# Point mutations in a minibinder against a *Faecalibacillus intestinalis* thioredoxin family protein

Target, the thioredoxin family protein or one domain of it: MNICKKSLNVIMMLFILFNICACKNENKISESYPKIYDYLDSITIDTFKNKIKNKDTFIVYVGRPTCSDCELLDDRLISNIEEDSSLKKILYMNITIIHENKSKWNDFKSTYNIKGTPAFISIKNGEIKSNYSWTKENGFDFEVFMEWIKKEKQDCLYES

Starting binder, 64 residues: MKSKEYEKYLKKVDKEVKLFLKDNPKGVDKKQLLNTIKEVIRSMGPPEEIGKEIYEELKKKYKL

Predicted complex (target, then binder):
Amino acid sequence: MNICKKSLNVIMMLFILFNICACKNENKISESYPKIYDYLDSITIDTFKNKIKNKDTFIVYVGRPTCSDCELLDDRLISNIEEDSSLKKILYMNITIIHENKSKWNDFKSTYNIKGTPAFISIKNGEIKSNYSWTKENGFDFEVFMEWIKKEKQDCLYES
Amino acid sequence: MKSKEYEKYLKKVDKEVKLFLKDNPKGVDKKQLLNTIKEVIRSMGPPEEIGKEIYEELKKKYKL
Repeated sequence: MNICKKSLNVIMMLFILFNICACKNENKISESYPKIYDYLDSITIDTFKNKIKNKDTFIVYVGRPTCSDCELLDDRLISNIEEDSSLKKILYMNITIIHENKSKWNDFKSTYNIKGTPAFISIKNGEIKSNYSWTKENGFDFEVFMEWIKKEKQDCLYES
Repeated sequence: MKSKEYEKYLKKVDKEVKLFLKDNPKGVDKKQLLNTIKEVIRSMGPPEEIGKEIYEELKKKYKL
């Protein structure tokens, strides 16, 4: 009697734990809206090219919502935007459509000298000034990125 | 009743469409505006059904 009662309690506790884990995933699966959209203004590839043609000065974040390195970066970037509102001037570009076309994606990476996503490109007076991007060798180092953005925001997010 | 996800995407897409119109204060033809709305929706990447609903809503809003 005690052995059966203890086994039933263990089985019931396992059911409770299993159900708790299953319930957590439903809310996350139903929402597809990228968090970064609430923190940065977004531009299309056409707007990006037009800003360059018009000799604009800006910084673009080239990212993809389904990129795991981008998801990790976004959490840290959002926290830093909340502490430093000048970072809100970074423009987000969802490159997913271009990334799905290998030829177009390779051309984009070559033109802007990046290796993958996440990537940041600084533009000054319509000219490519600098970049920092994910690489296969080093990944994306947030501390190196923060040093890069602190320098580039002075030239590319503030009017001179 | 529209979902919260739909409302967030609608606001985001319409914000970029309004920026495009601000940069073209003399106006644009209807074909160009329709194409811009499509490209903004495609770039923002909503689920297909949400994208269709946003497209129809913005066509109504801008009388296209």

The site centres on the target's loops and short helix between Ser32 and Thr44, with helical Asp46 and Ile97 and strand residue Asn94 nearby. Binder helix 1 runs along the Ser32 to Thr44 stretch, while helix 2 reaches from Tyr37 to Ile97. All structures here are modelled, so every effect on binding is a prediction, not a measurement.

Each variant adds one binder mutation to the current lead, initially the starting design, and is compared with it.

## Variant 1: p.Ser43Lys

Predicted affinity is far lower with p.Ser43Lys. In helix 2, Ser43 rests against target Thr44 and makes a backbone hydrogen bond to target Asn94. Lysine keeps that bond and adds one to the target's Ile43 backbone, but the binder moves, and its Tyr9 and Met44 lose interactions with target Tyr37. The long side chain may not fit without displacing the binder.

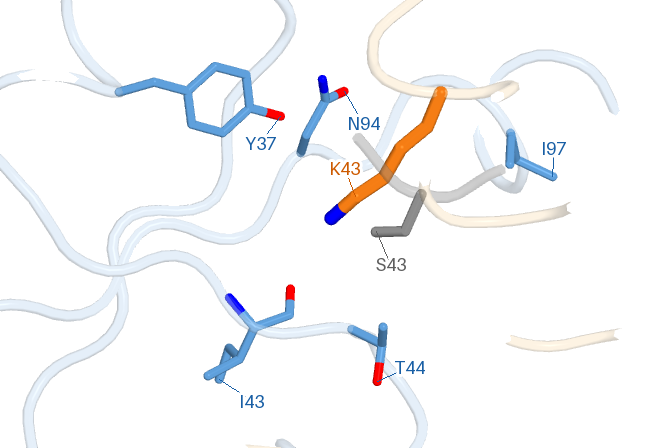
The p.Ser43Lys site with target Tyr37, Thr44 and Asn94; in close-ups, the old side chain is gray, the new one orange and target residues blue. Only one of the repeated predictions is pictured each time, with dashes for its possible hydrogen bonds; only those that persist from model to model count as bonds in the text.

## Variant 2: p.Glu5Asp

With p.Glu5Asp, predicted affinity is essentially unchanged. Glu5, early in helix 1, hydrogen-bonds to target Ser32, whereas the shorter aspartate only grazes Ser32 and Tyr33. Binder Lys8 also loses its salt bridge to target Asp38, so neither interaction seems indispensable. The lead retains Glu5.

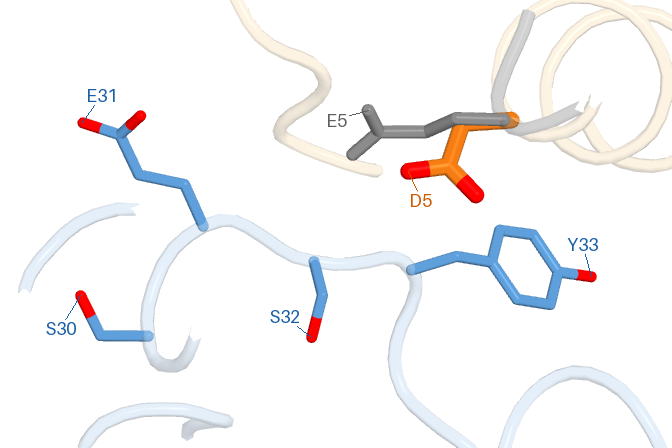
The p.Glu5Asp site beside target Ser32 and Tyr33.

## Variant 3: p.Glu39Ile

The p.Glu39Ile variant is a much poorer predicted binder. Glu39, in helix 2, lies near another negative charge, target Asp46. Isoleucine would remove that repulsion, yet the binder can no longer be placed reliably. The contacts do not explain why.

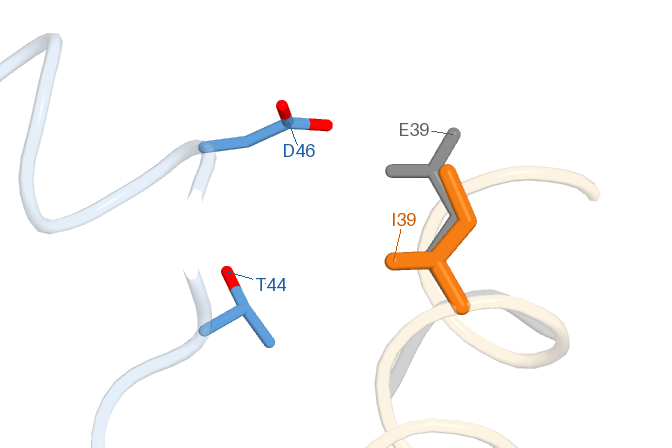
The p.Glu39Ile variant overlaid on the lead's pose, near target Thr44 and Asp46.

## Variant 4: p.Glu16Trp

The modelled interface deteriorates sharply with p.Glu16Trp. From helix 1, Glu16 lies against target Ile43 and hydrogen-bonds to the backbone of target Thr44. Tryptophan yields no dependable binding geometry, perhaps because its bulky ring cannot replace a flexible carboxylate against exposed backbone.

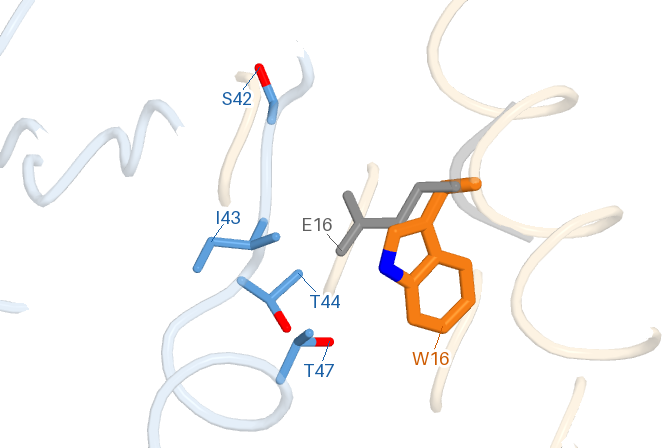
The p.Glu16Trp variant overlaid on the lead's pose, beside target Ile43 and Thr44.

## Variant 5: p.Lys8Phe

Introducing p.Lys8Phe is expected to hurt binding severely. Lys8, in helix 1, leans on target Tyr33 and pairs with target Asp38; with phenylalanine, the binder's placement becomes uncertain. Since variant 2 tolerates losing the salt bridge, a rigid, nonpolar ring beside this acidic residue may be the greater problem.

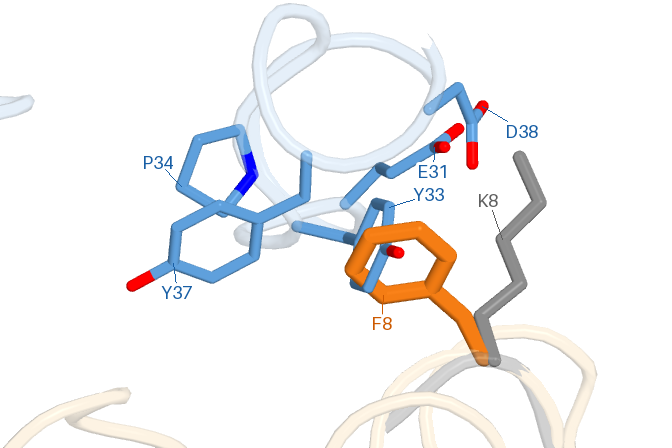
The p.Lys8Phe variant overlaid on the lead's pose, near target Tyr33 and Asp38.

## Variant 6: p.Met44Phe

Predicted affinity is higher with p.Met44Phe, which becomes the current lead. Met44, in helix 2, touches target Tyr37 and Ser42 and hydrogen-bonds to Tyr37 through its backbone. Phenylalanine preserves the bond while resting on target Ser42 and Thr44.

Elsewhere, binder Glu5 gains contact with target Tyr33 and binder Glu16 a hydrogen bond to target Thr44, although binder Ser43 loses its bond to target Asn94. A less flexible hydrophobic side chain may seat better here.

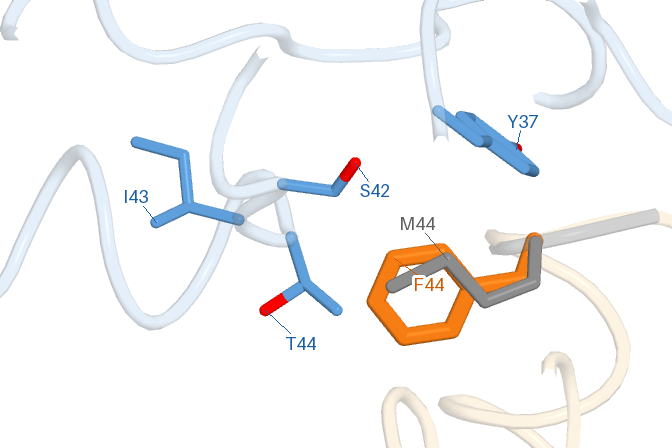
The p.Met44Phe site among target Tyr37, Ser42 and Thr44.

## Variant 7: p.Ser43Lys

In the Phe44 background, p.Ser43Lys gives a far poorer predicted binder. Serine still sits against target Thr44, but lysine leaves the complex without a trustworthy arrangement, again suggesting limited room.

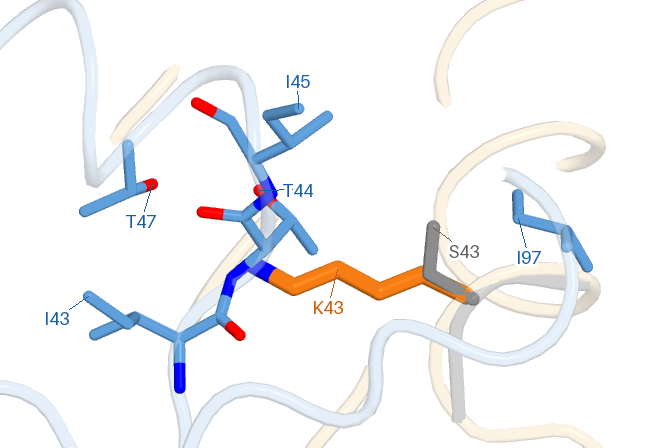
The p.Ser43Lys variant overlaid on the lead's pose, near target Thr44 and Ile97.

## Variant 8: p.Phe44Leu

The modelled interface improves with p.Phe44Leu, and the lead now carries Leu44. Leucine gives up the ring's contacts with target Ser42 and Thr44, nestles against target Tyr37 and keeps the backbone bond to it.

The binder shifts: its Glu16 leaves target Ile43 to hydrogen-bond with the Ser42 backbone, approaching the similarly charged Asp41. Binder Lys8 loses its salt bridge and Glu5 its contact with target Tyr33. These exchanges do not clearly explain the gain, though compact leucine may simply fit best.

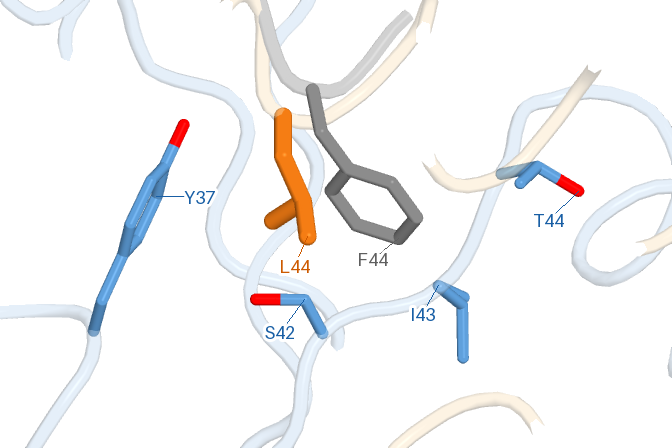
The p.Phe44Leu site among target Tyr37, Ser42 and Thr44.

## Variant 9: p.Ser43Lys

Alongside Leu44, p.Ser43Lys lowers predicted affinity drastically. In this lead, Ser43 touches target Thr44 and has regained its backbone bond to target Asn94; lysine gives no credible docking. The penalty thus holds whether the neighbouring binder residue is methionine, phenylalanine or leucine.

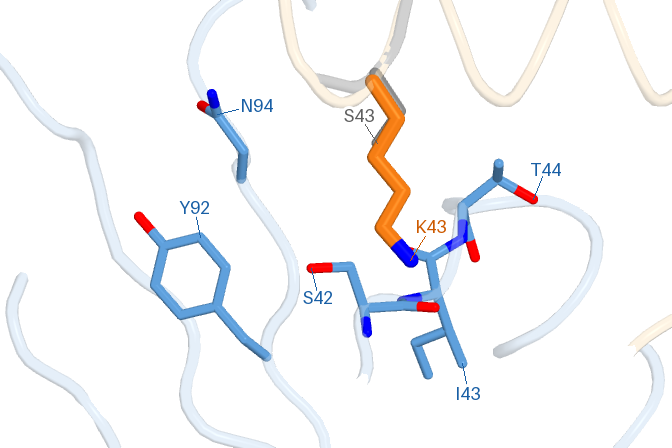
The p.Ser43Lys variant overlaid on the lead's pose, near target Thr44 and Asn94.

## Variant 10: p.Lys15Arg

The p.Lys15Arg mutation is expected neither to help nor to hurt appreciably. At this helix 1 position, both side chains form a salt bridge with target Asp41, so either positive group appears adequate. Lys15 stays.

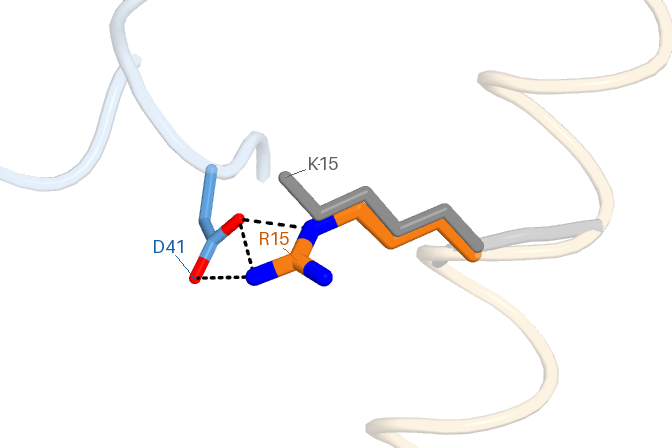
The p.Lys15Arg site facing target Asp41.

## Variant 11: p.Glu5Lys

A much poorer predicted binder results from p.Glu5Lys. Glu5 only brushes target Ser32 in the current lead. Lysine forms a salt bridge with target Asp38, but in a different binding arrangement. The reversed charge may draw helix 1 away from a better overall fit.

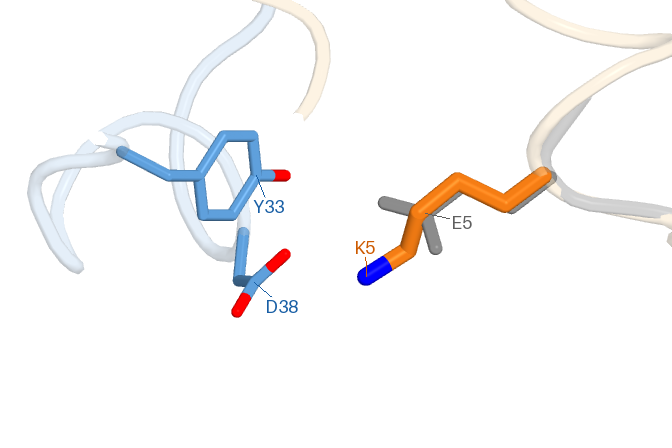
The p.Glu5Lys site near target Tyr33 and Asp38, with the previous binder overlaid on the new pose.

## Variant 12: p.Ser43Val

With p.Ser43Val, the modelled interface deteriorates greatly. Valine keeps the backbone bond to target Asn94, but its side chain meets Asn94 instead of target Thr44, and the binder moves. Added salt bridges, from binder Lys8 to target Asp38 and binder Asp23 to target Lys51, do not compensate. Together with the lysine variants, this suggests that even modest extra bulk is unwelcome.

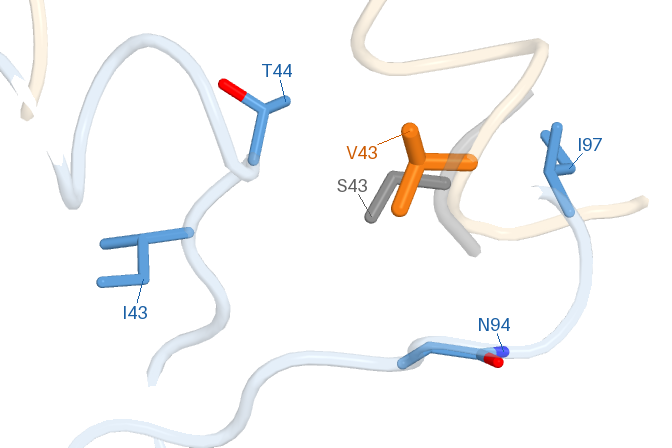
The p.Ser43Val site with target Thr44 and Asn94.

## Variant 13: p.Lys12Phe

Predicted affinity is far lower for p.Lys12Phe. Lys12, in helix 1, lies along target Tyr33 and Tyr37 and hydrogen-bonds to target Ser42 and the backbones of Tyr37 and Leu40. A phenyl ring cannot donate such bonds, which probably explains why no convincing complex emerges.

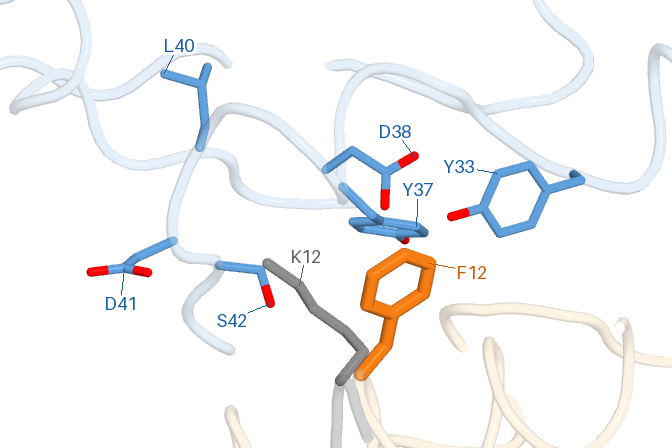
The p.Lys12Phe site among target Tyr33, Tyr37, Leu40 and Ser42.

## Variant 14: p.Glu39Arg

The p.Glu39Arg mutation is expected to hurt badly. Arginine could in principle turn repulsion from target Asp46 into attraction, but the binder's position becomes unreliable, as with isoleucine. Whatever Glu39 contributes is not apparent from its target contacts.

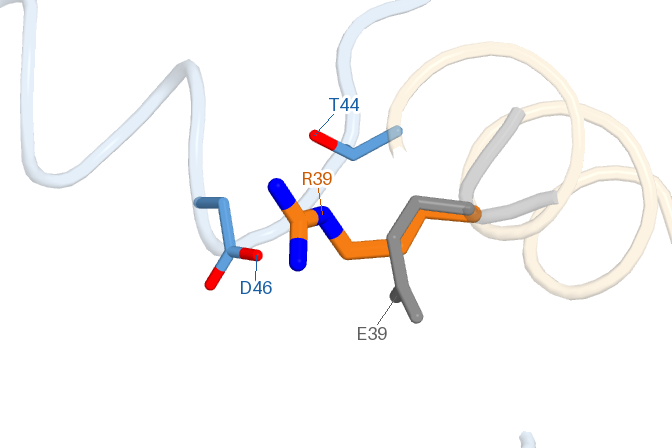
The p.Glu39Arg variant overlaid on the lead's pose, near target Thr44 and Asp46.

## Variant 15: p.Leu19Phe

The p.Leu19Phe variant is a poorer predicted binder. Both side chains reach from helix 1 to target Asp41, so the ring finds no new partner. The binder slides, restoring the Lys8 salt bridge, moving its Glu16 toward target Ile43 and Thr44, and parting its Ser43 from target Thr44. The cause is unclear, though the ring may be too bulky.

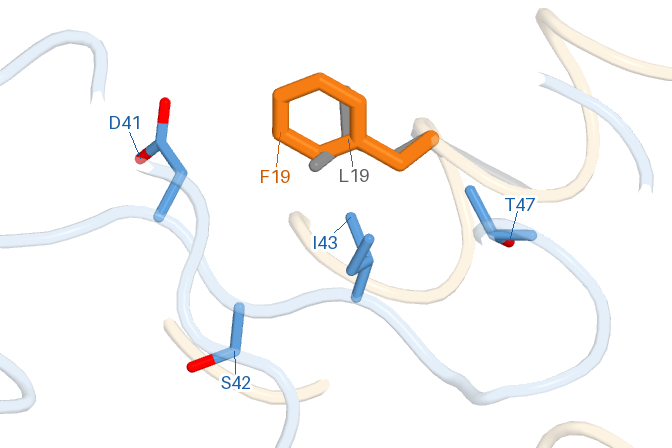
The p.Leu19Phe site near target Asp41 and Ile43, with the previous binder overlaid on the new pose.

## Variant 16: p.Glu16Pro

The modelled interface deteriorates steeply with p.Glu16Pro. Glu16 contacts target Asp41 and bonds to the target's Ser42 backbone, whereas proline merely skims that loop. The binder shifts, and its Lys12 loses hydrogen bonds to target Leu40 and Ser42. Gains elsewhere, including binder Phe20 against target Asp46, fall short.

Like tryptophan, proline lacks the carboxylate that seems to suit this loop, and it may also distort helix 1.

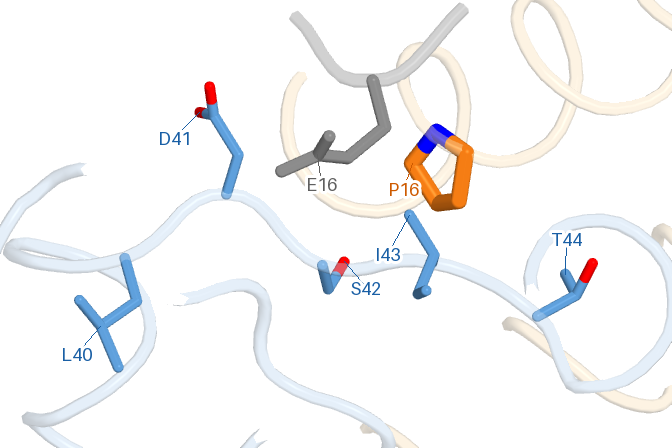
The p.Glu16Pro site beside target Asp41, Ser42 and Thr44.

## Variant 17: p.Asp23Ala

The p.Asp23Ala variant is a better predicted binder and becomes the current lead. Asp23, late in helix 1, has no persistent target partner. With alanine, the binder shifts and the backbone at this position hydrogen-bonds to target Asn54.

Binder Lys8 regains its salt bridge, Lys15 settles against target Asp41, and Glu16 withdraws from that acid toward target Ile43, giving up its bond to Ser42. Binder Ser43 parts from target Thr44. A small, neutral, helix-favouring residue may let this end approach more closely.

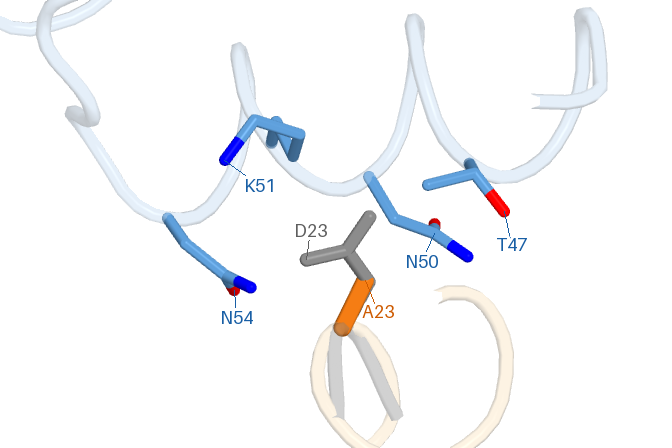
The p.Asp23Ala site near target Asn50 and Asn54, with the previous binder overlaid on the new pose.

## Final design

Best design overall: MKSKEYEKYLKKVDKEVKLFLKANPKGVDKKQLLNTIKEVIRSLGPPEEIGKEIYEELKKKYKL

It carries p.Asp23Ala and p.Met44Leu, the latter reached through phenylalanine. Its predicted affinity is far higher than the starting design's, and its interface is modelled with confidence.

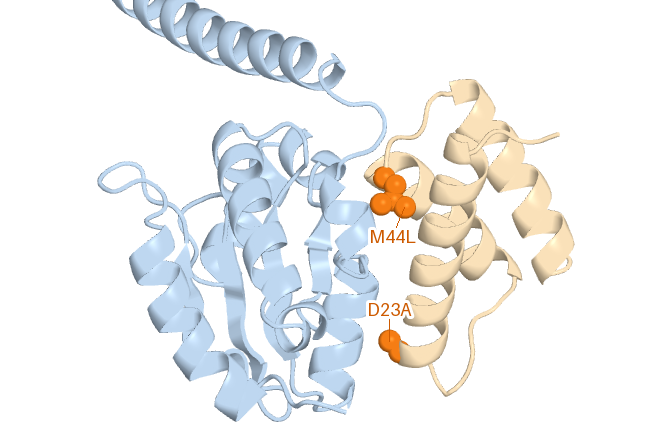
The final complex, with the target pale blue, the binder pale orange and side chains that differ from the start as orange spheres.

## What the predictions favor

In binder helix 1, the predictions favor lysine at 8 and 12, with a nonpolar stem to lie against the target's tyrosines and a charged tip for Asp38 or the loop backbone. Position 15 takes lysine or arginine opposite target Asp41. Position 16 suits glutamate, which can accept hydrogen bonds from the target's Ser42 to Thr44 loop. Leucine is preferred over phenylalanine at 19, and alanine over aspartate at 23.

In helix 2, they favor small serine at 43, bonded through its backbone to target Asn94, and a compact hydrophobic residue at 44 against target Tyr37, with leucine the best tried. Glu39 is best retained despite the nearby target Asp46.

Binder Tyr9 also meets the target's tyrosines, Asn24 bonds to target Asn50, and Arg42 engages target Ile97 and Glu100, but these positions are untested.

The predictions argue against aromatic replacements at binder positions 8, 12, 16 and 19, proline at 16, side chains larger than serine at 43, and lysine at 5, where either acid serves. A new salt bridge alone is a poor guide when the binder moves to make it.